Mutating a nanobody at its interface with an Hpt domain

The starting design is a 116-residue nanobody that sits against a helical surface of an Hpt domain-containing protein from Pacificibacter. All structures and binding effects described here are computed predictions, not laboratory measurements.

Target sequence: MINKKHSQTAIEQKLAQTLERTKQRFIVDLNHKIAEIETIQILIQNETERQNALARLAFITHRFSGIAATLGLQSIGDCAAEIEQQIASFIQTPTQLSILSGRIEKLLDLMEDAIVKAL

Starting nanobody: QVQLQESGGGLVQAGGSLRLSCAASGNTSSIATMGWYRQAPGKEREFVAGIDGSRTFYADSVKGRFTISRDNAKNTVYLQMNSLKPEDTAVYYCAATLIFSAREYWGQGTQVTVSS

In silico complex, binder last:
């Protein structure tokens, strides 16, 4: 009995509800990542720990850059992509490290803002 | 819900090789990433290697010696560890992240001991 137009509208509503639940779950999960990224921010200041911490950060930000925009979290995704790109270009100078630290701080702020807005 | 089970740990002499496996069960169709972490006595857990699709990520201390790979049909990730050093001695943990999730699910770990 449902015509094609009516069925398509119901499918669209279900998709929107699913995406919203998925977004809320992702935002709740950000709490677990904030502490890890804060630790990385400290570790990159230590020469002996830096490269391992950067590899971990590249793994995290690669995932965020591909996913967050789909969930309506474009700014988180864009910031993550900038961080991943910078790591791929190597971090060799104090200026490059300072720029990275600023980007990490921005990412953390955006993640915290998303959590607060979801409350 | 996903459960992870590591295997393949053990005792090996320095310079030797070992292959770790991590089998995922439960709601495995939603797994996006898998990775390996390790924790040595008295130290914090540290990242070793990760895989997301065809992209792989390695800690600098293991590059060129360790290889991560994934068999999606078996929902299993592997860590081939070559040229092992005593400093690689640790409990190795498998982790997985689901699609659109920022949270990891963890295995219980497998001991790797590298004797000098």
């Amino acid at each position: 009995m449902i015509n094609k137009k009516h069925s398509q509208t119901a499918i669209e509503q279900k998709l929107a509800q699913t995406l919203e639940r998925t977004k809320q779950r992702f935002i709740v999960d950000l709490n677990h990542k904030i502490a890890e990224i804060e630790t990385i921010q400290i570790l990159i200041q230590n020469e002996t720990e830096r490269q391992n911490a950067l590899a971990r950060l590249a793994f995290i930000t690669h995932r965020f850059s591909g996913i967050a925009a789909t969930l309506g979290l474009q700014s988180i995704g864009d910031c993550a992509a900038e961080i991943e790109q910078q790591i791929a270009s190597f971090i060799q100078t104090p200026t490059q490290l300072s720029i990275l630290s600023g980007r990490i701080e921005k990412l953390l702020d955006l993640m915290e803002d998303a959590i607060v807005k979801a409350l | 819900q996903v459960q992870l089970q590591e295997s393949g740990g053990g005792l090996v002499q320095a310079g030797g090789s070992l292959r770790l496996s991590c089998a995922a069960s439960g709601n495995t169709s939603s797994i996006a990433t898998m990775g390996w972490y390790r924790q040595a006595p008295g130290k914090e857990r540290e990242f070793v290697a990760g895989i997301d699709g065809s992209r792989t990520f390695y800690a600098d201390s293991v590059k060129g010696r360790f290889t991560i790979s994934r068999d999606n049909a078996k929902n299993t990730v592997y860590l081939q560890m070559n040229s092992l050093k005593p400093e690689d001695t640790a409990v190795y943990y498998c982790a997985a992240t689901l699609i659109f999730s920022a949270r990891e699910y963890w295995g219980q770990g497998t001991q790797v001991t590298v004797s000098s």

Residues are numbered sequentially along each chain, not by an antibody scheme. The binder's framework lies against the target between Gln51 and Phe59. CDR1 also reaches target Phe59, while CDR2 gathers around target His62 and forms a salt bridge to Glu84. CDR3 hydrogen-bonds to target Asp29 and Arg63 and covers a nonpolar area that includes Phe26, Ile67 and Leu71. Each step mutates the parent, the best design so far, and only a predicted improvement replaces it.

Step 1. I51P changes a CDR2 isoleucine that only grazes target Phe59. This binder is predicted to bind far more weakly than the parent, and it cannot be placed reliably on the target. Since Ile51 makes so little contact, the likely cause is structural: proline lacks a backbone NH and may distort the strand leading into CDR2.

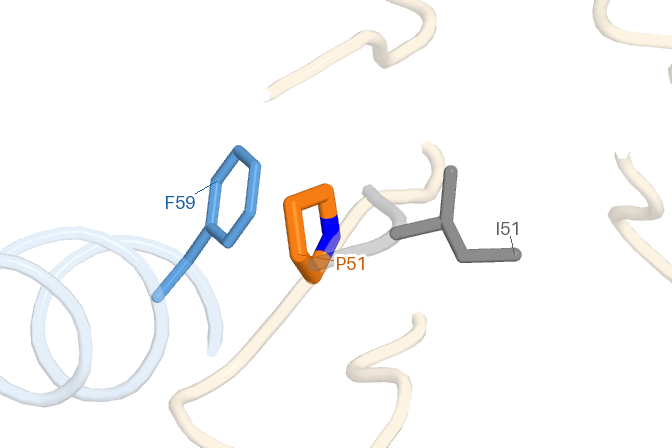
I51P laid onto the parent's pose near target Phe59, with the old side chain gray, the new one orange and the target blue. These views use one predicted model apiece and draw its polar contacts as dashes; some don't hold up in repeat predictions, and the text doesn't count them.

Step 2. A102M lengthens a CDR3 alanine that rests against target Phe26 and Asp29 and hydrogen-bonds to Asp29 through its backbone. Predicted binding is improved, and the mutation is carried forward. Met102 keeps the backbone bond and the Phe26 contact while reaching target Lys33, Arg63 and Phe64. Filling this space between aromatic rings and long side chains probably outweighs the loss of binder Arg103's packing against target Asp29 and His32.

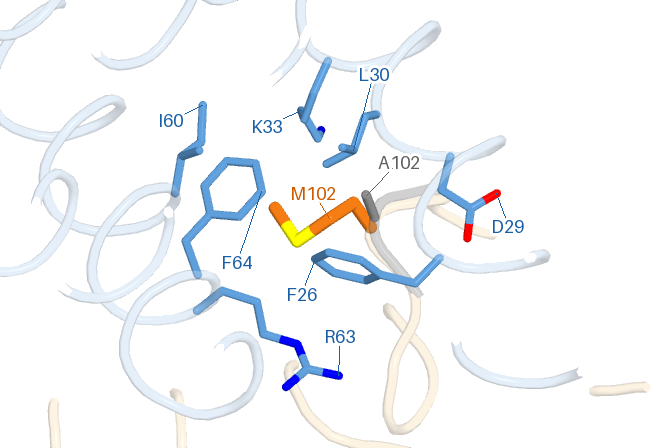
A102M among target Phe26, Asp29, Lys33, Arg63 and Phe64.

Step 3. E104D shortens a CDR3 glutamate that forms salt bridges with target Lys33 and Arg56, close to the like charge of Glu36. On this prediction, binding would be about the same, so the parent stays. Asp104 keeps the Lys33 bridge and remains near Glu36, but both it and binder Tyr37 let go of Arg56. A new backbone hydrogen bond from binder Ile99 to target Arg63 may compensate.

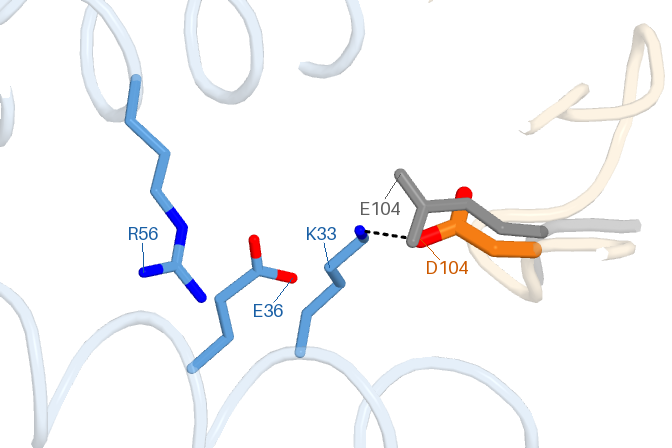
E104D beside target Lys33, Glu36 and Arg56.

Step 4. D52M replaces a CDR2 aspartate lying against target His62. Modelled binding deteriorates, and Asp52 is retained. The methionine contacts target Arg63 instead of His62. A short carboxylate probably suits the surroundings of a histidine and an arginine better than a long, neutral chain does.

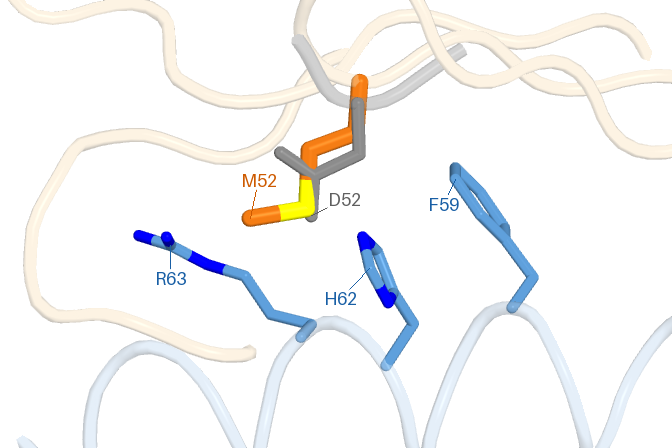
D52M with target Phe59, His62 and Arg63.

Step 5. Consider R55L, at a CDR2 arginine that leans on target His62 and forms a salt bridge with Glu84. It is predicted to hurt binding greatly and is set aside. Leu55 still touches His62 but cannot pair with Glu84, which points to the charge pair as an important part of the arginine's contribution.

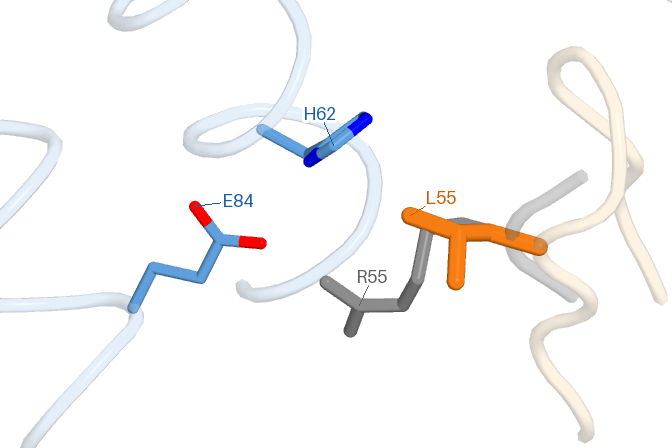
R55L with target His62 and Glu84.

Step 6. F57H alters the CDR2 ring that covers target Ala58, Phe59 and His62. The variant is expected to bind much more weakly than the parent, so Phe57 stays. His57 touches the same residues, although binder Ser61 loses its backbone hydrogen bond to target Asn52. A smaller, more polar ring probably makes a poorer cover for this largely nonpolar patch, even with the same neighbours.

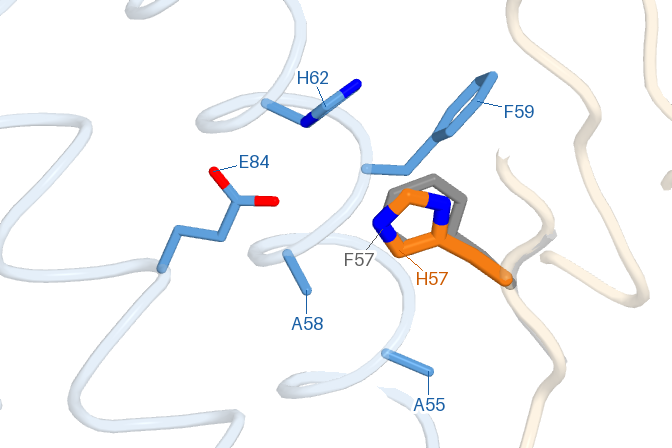
F57H against target Ala58, Phe59 and His62.

Step 7. R103V replaces a CDR3 arginine that now only brushes target Asp29. Computed binding is preserved, and the parent is unchanged. Val103 settles against target Asp29 and His32. Evidently a positive charge is not essential here, despite the nearby acid, and the added packing brings no clear gain.

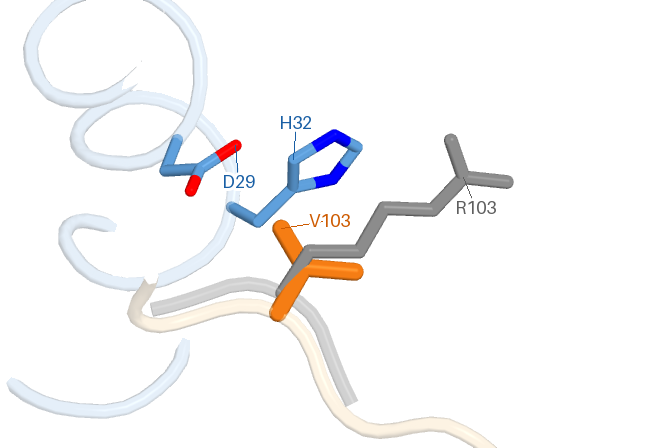
R103V near target Asp29 and His32.

Step 8. T97I exchanges a hydroxyl for an ethyl group at a CDR3 position in marginal contact with target Arg63. On this prediction, binding would be weaker, so Thr97 remains. Ile97 is just as marginal, and the contacts do not explain the loss. The threonine may help shape the base of the loop.

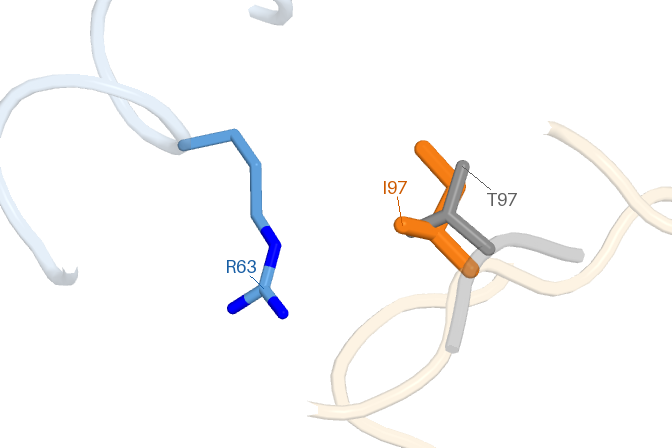
T97I near target Arg63.

Step 9. I99P puts proline in place of a CDR3 isoleucine that scarcely reaches target Arg63. Predicted binding improves, and the parent now carries I99P+A102M. Pro99 itself makes little contact. Elsewhere, binder Thr33 gains contact with Arg63, while binder Phe100 draws away from target Ile67 and Leu71. These shifts offer no clear explanation, but proline may restrain the loop in a shape suited to the target.

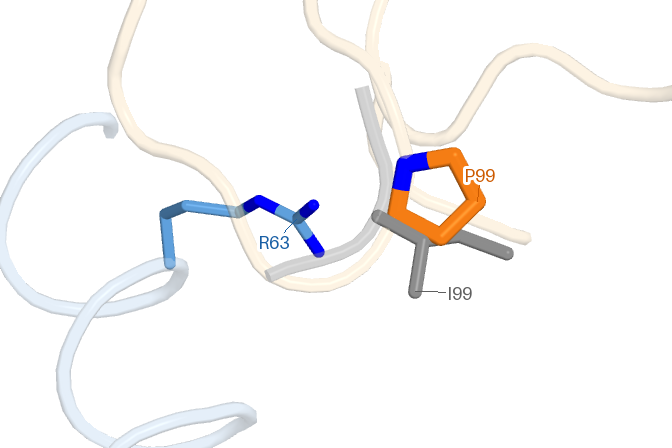
I99P near target Arg63.

Step 10. Consider E104D again, now in a parent whose Glu104 bridges only to target Lys33, still near Glu36. It makes no appreciable difference to predicted binding and is not adopted. Asp104 keeps both relationships, and binder Phe100 regains target Ile67. Either length of acid appears adequate for pairing with Lys33.

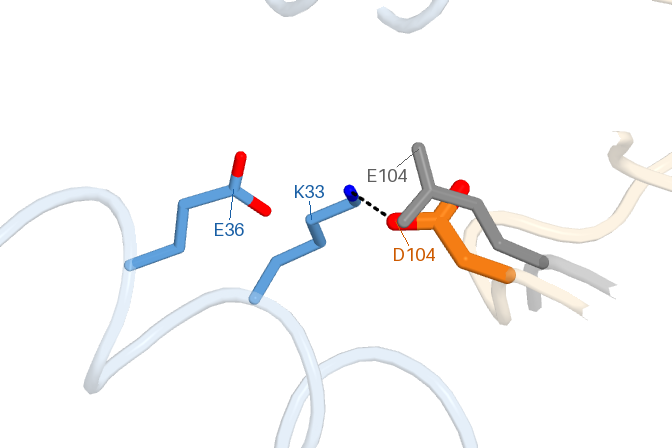
E104D beside target Lys33 and Glu36.

Step 11. I51F introduces an aromatic ring where the binder's isoleucine skims target Phe59. This binder is predicted to bind more weakly than the parent and is dropped. Phe51 gains no firmer contact, though binder Ser61 adds a hydrogen bond to target Asn52. The interface does not account for the loss, so the ring may fit poorly within the nanobody itself.

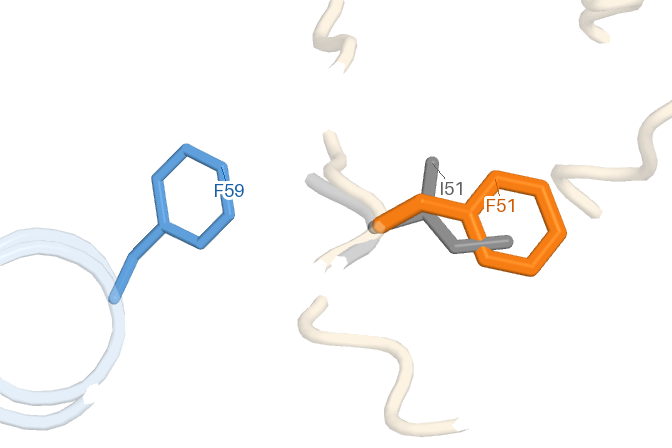
I51F near target Phe59.

Step 12. T33S removes a methyl group from the CDR1 threonine that touches target Phe59 and Arg63. Modelled binding is preserved, and the parent stands. Ser33 keeps Phe59 and gives up Arg63, suggesting that this particular contact with the arginine is worth little.

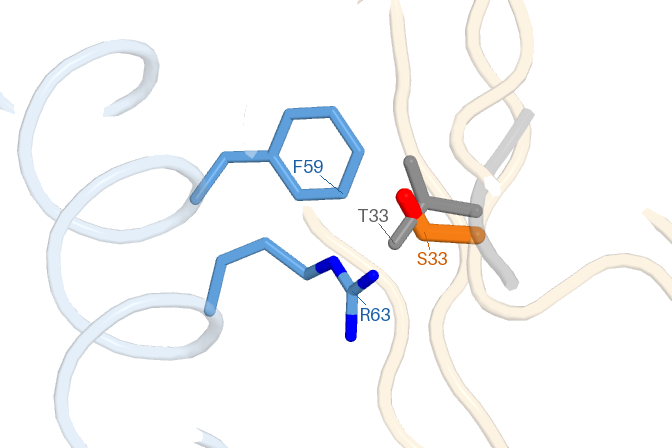
T33S with target Phe59 and Arg63.

Step 13. F100Y adds a hydroxyl to the CDR3 ring resting on target Thr22 and Thr70. On this prediction, binding would be essentially no different, so Phe100 stays. Tyr100 has the same partners. The ring presumably does the work, with the hydroxyl accommodated at little cost or benefit.

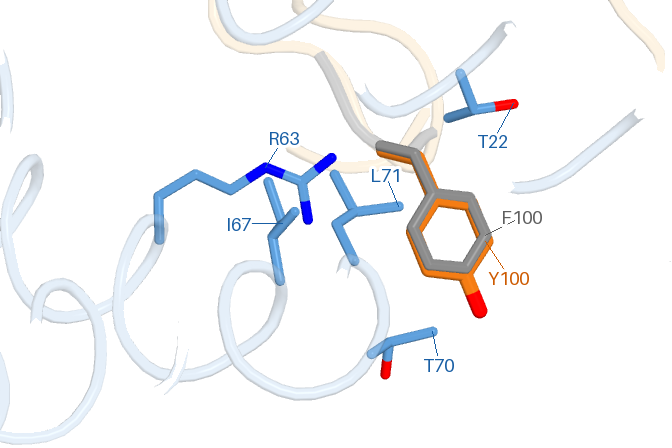
F100Y among target Thr22, Ile67, Thr70 and Leu71.

Step 14. I51E places a charge where the binder's isoleucine lightly meets target Phe59. Computed binding deteriorates, and the mutation is discarded. Glu51 remains at the fringe of Phe59, and binder Asp52 even gains a hydrogen bond to target His62. As with proline and phenylalanine, the cost probably lies within the binder, where this position may need an aliphatic side chain to support CDR2.

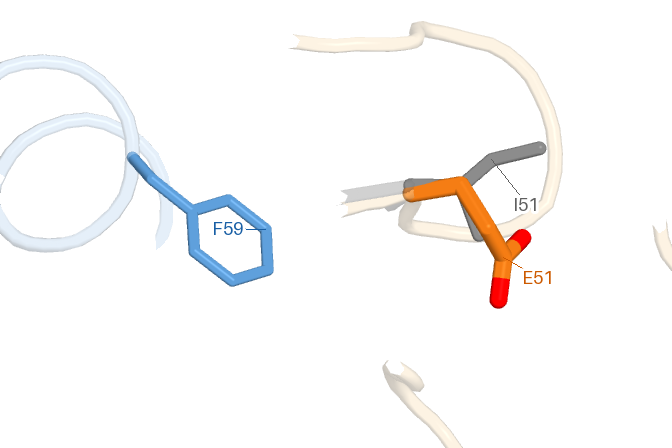
I51E near target Phe59.

Step 15. Take R55F, which substitutes a ring for the binder arginine that contacts target His62 and pairs with Glu84. It is expected to hurt binding, and Arg55 is kept. Phe55 holds on to His62 but loses the salt bridge, while binder Phe100 recovers target Ile67. The penalty is milder than leucine's in the earlier parent, perhaps because a flat ring lies better against histidine, but neither seems to make up for the charge.

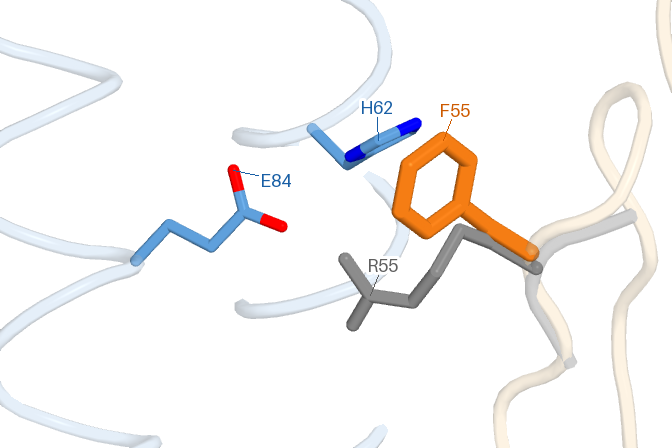
R55F with target His62 and Glu84.

Step 16. D52S trims the binder aspartate beside target His62 to a small, neutral residue. The variant is predicted to bind far more weakly than the parent and goes no further. Ser52 makes only glancing contact with target Phe59 and His62. Serine and methionine both give up the negative charge and the close fit to His62, so either feature, or both, may matter.

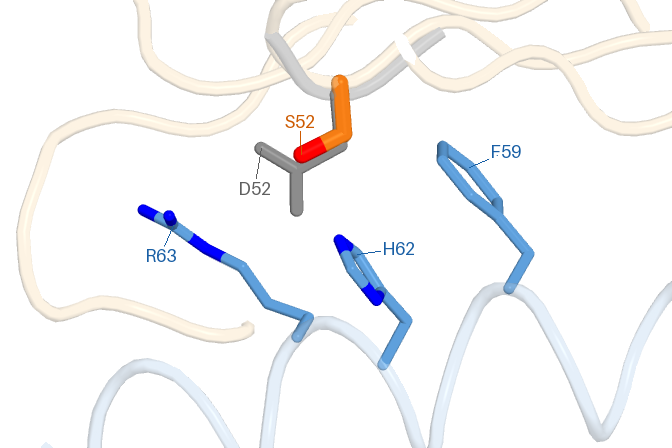
D52S with target Phe59, His62 and Arg63.

Step 17. S101K+M102F changes adjacent CDR3 residues. Ser101 hydrogen-bonds to target Asp29, and Met102 lies among target Phe26, Lys33, Arg63 and Phe64. Predicted binding is severely impaired, and neither mutation is kept. Lys101 makes a backbone hydrogen bond to Arg63 but loses the bond to Asp29. Phe102 keeps methionine's partners, adding target Leu30 and a backbone bond to Asp29, and binder Phe100 regains target Ileu-side contacts at Ile67 and Leu71. The lost serine bond, a positive charge near Lys33 and Arg63, or crowding by the ring could each be responsible, since the two mutations are not tested separately.

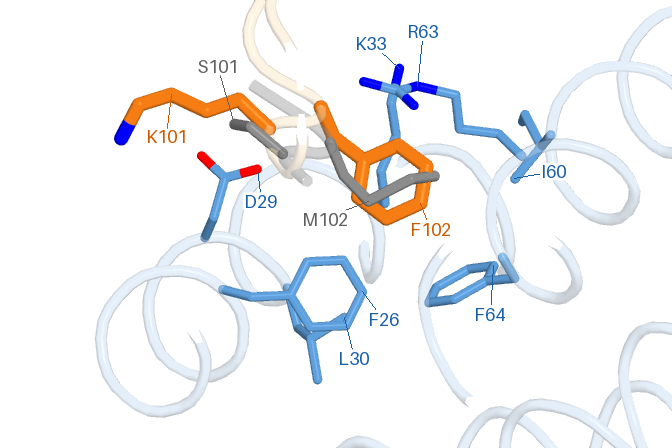
S101K+M102F among target Phe26, Asp29, Leu30, Lys33, Arg63 and Phe64.

Step 18. I51L+M102V changes binder Ile51, at the edge of target Phe59, together with Met102, which contacts target Phe26, Lys33, Arg63 and Phe64. On this prediction, binding would be stronger, and both mutations join Pro99 in the parent. Leu51 stays peripheral, while Val102 trades Arg63 for packing against target Asp29. Binder Arg103 returns to target His32, and binder Asp60 loses a backbone hydrogen bond to target Asn52. Valine may fill its site with less flexibility to lose, or leucine may support CDR2 better, but the gain cannot be assigned to either alone.

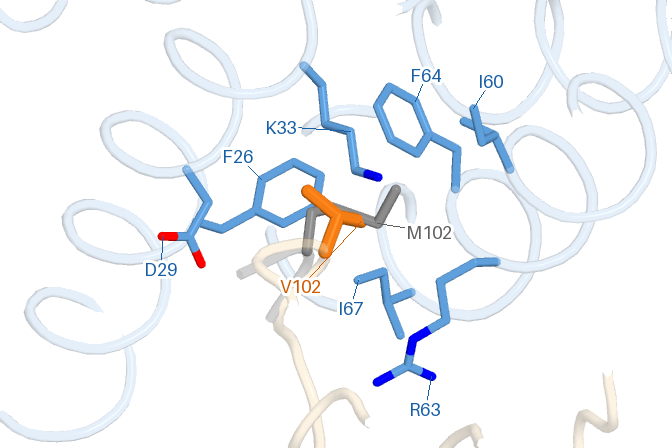
M102V among target Phe26, Asp29, Lys33, Arg63 and Phe64.

Step 19. S101W enlarges the binder serine that hydrogen-bonds to target Asp29 and, through its backbone, to Arg63. Modelled binding deteriorates sharply, and Ser101 is retained. No dependable bound arrangement emerges, so new contacts cannot be described. Tryptophan, like lysine, removes the hydroxyl and adds bulk where there is probably little room.

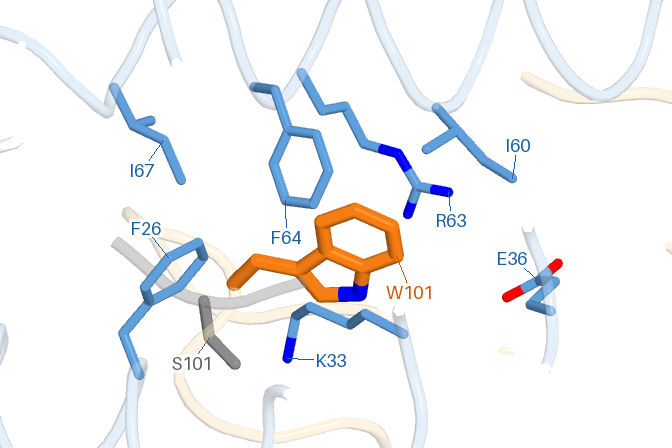
S101W with target Phe26, Lys33, Glu36, Arg63 and Phe64.

The best design overall comes from step 18. It differs from the start by I51L+I99P+A102V, is predicted to bind far better, and has a confidently modelled interface.

Final nanobody: QVQLQESGGGLVQAGGSLRLSCAASGNTSSIATMGWYRQAPGKEREFVAGLDGSRTFYADSVKGRFTISRDNAKNTVYLQMNSLKPEDTAVYYCAATLPFSVREYWGQGTQVTVSS

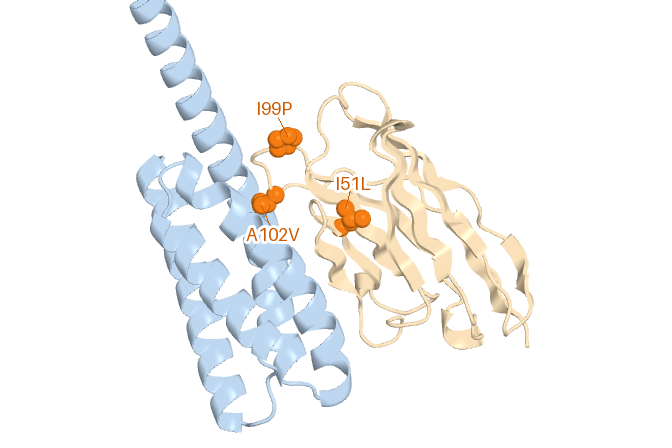
The final complex, with the target pale blue, the binder pale orange and the side chains that differ from the start as orange spheres.

The predictions favor a binder that holds this target through both CDR2 and CDR3. In CDR2, they favor Asp52 against target His62, Arg55 paired with target Glu84, and the nonpolar ring of Phe57 over target Ala58, Phe59 and His62. Framework Phe47, never varied, covers the adjoining surface. In CDR3, they favor a small hydrogen-bonding Ser101 facing target Asp29, backbone hydrogen bonds to target Arg63, and a medium-sized hydrophobic residue at 102, valine or methionine, against target Phe26 and Phe64.

Behind these contacts, the preferred binder residues are leucine or isoleucine at 51, threonine at 97 and proline at 99. There is more latitude elsewhere: threonine or serine at 33, phenylalanine or tyrosine at 100, arginine or valine at 103, and either acid at 104 opposite target Lys33. The predictions argue against removing the charges at 52 and 55, making the ring at 57 polar, enlarging 101, or placing proline, an aromatic ring or an acid at 51.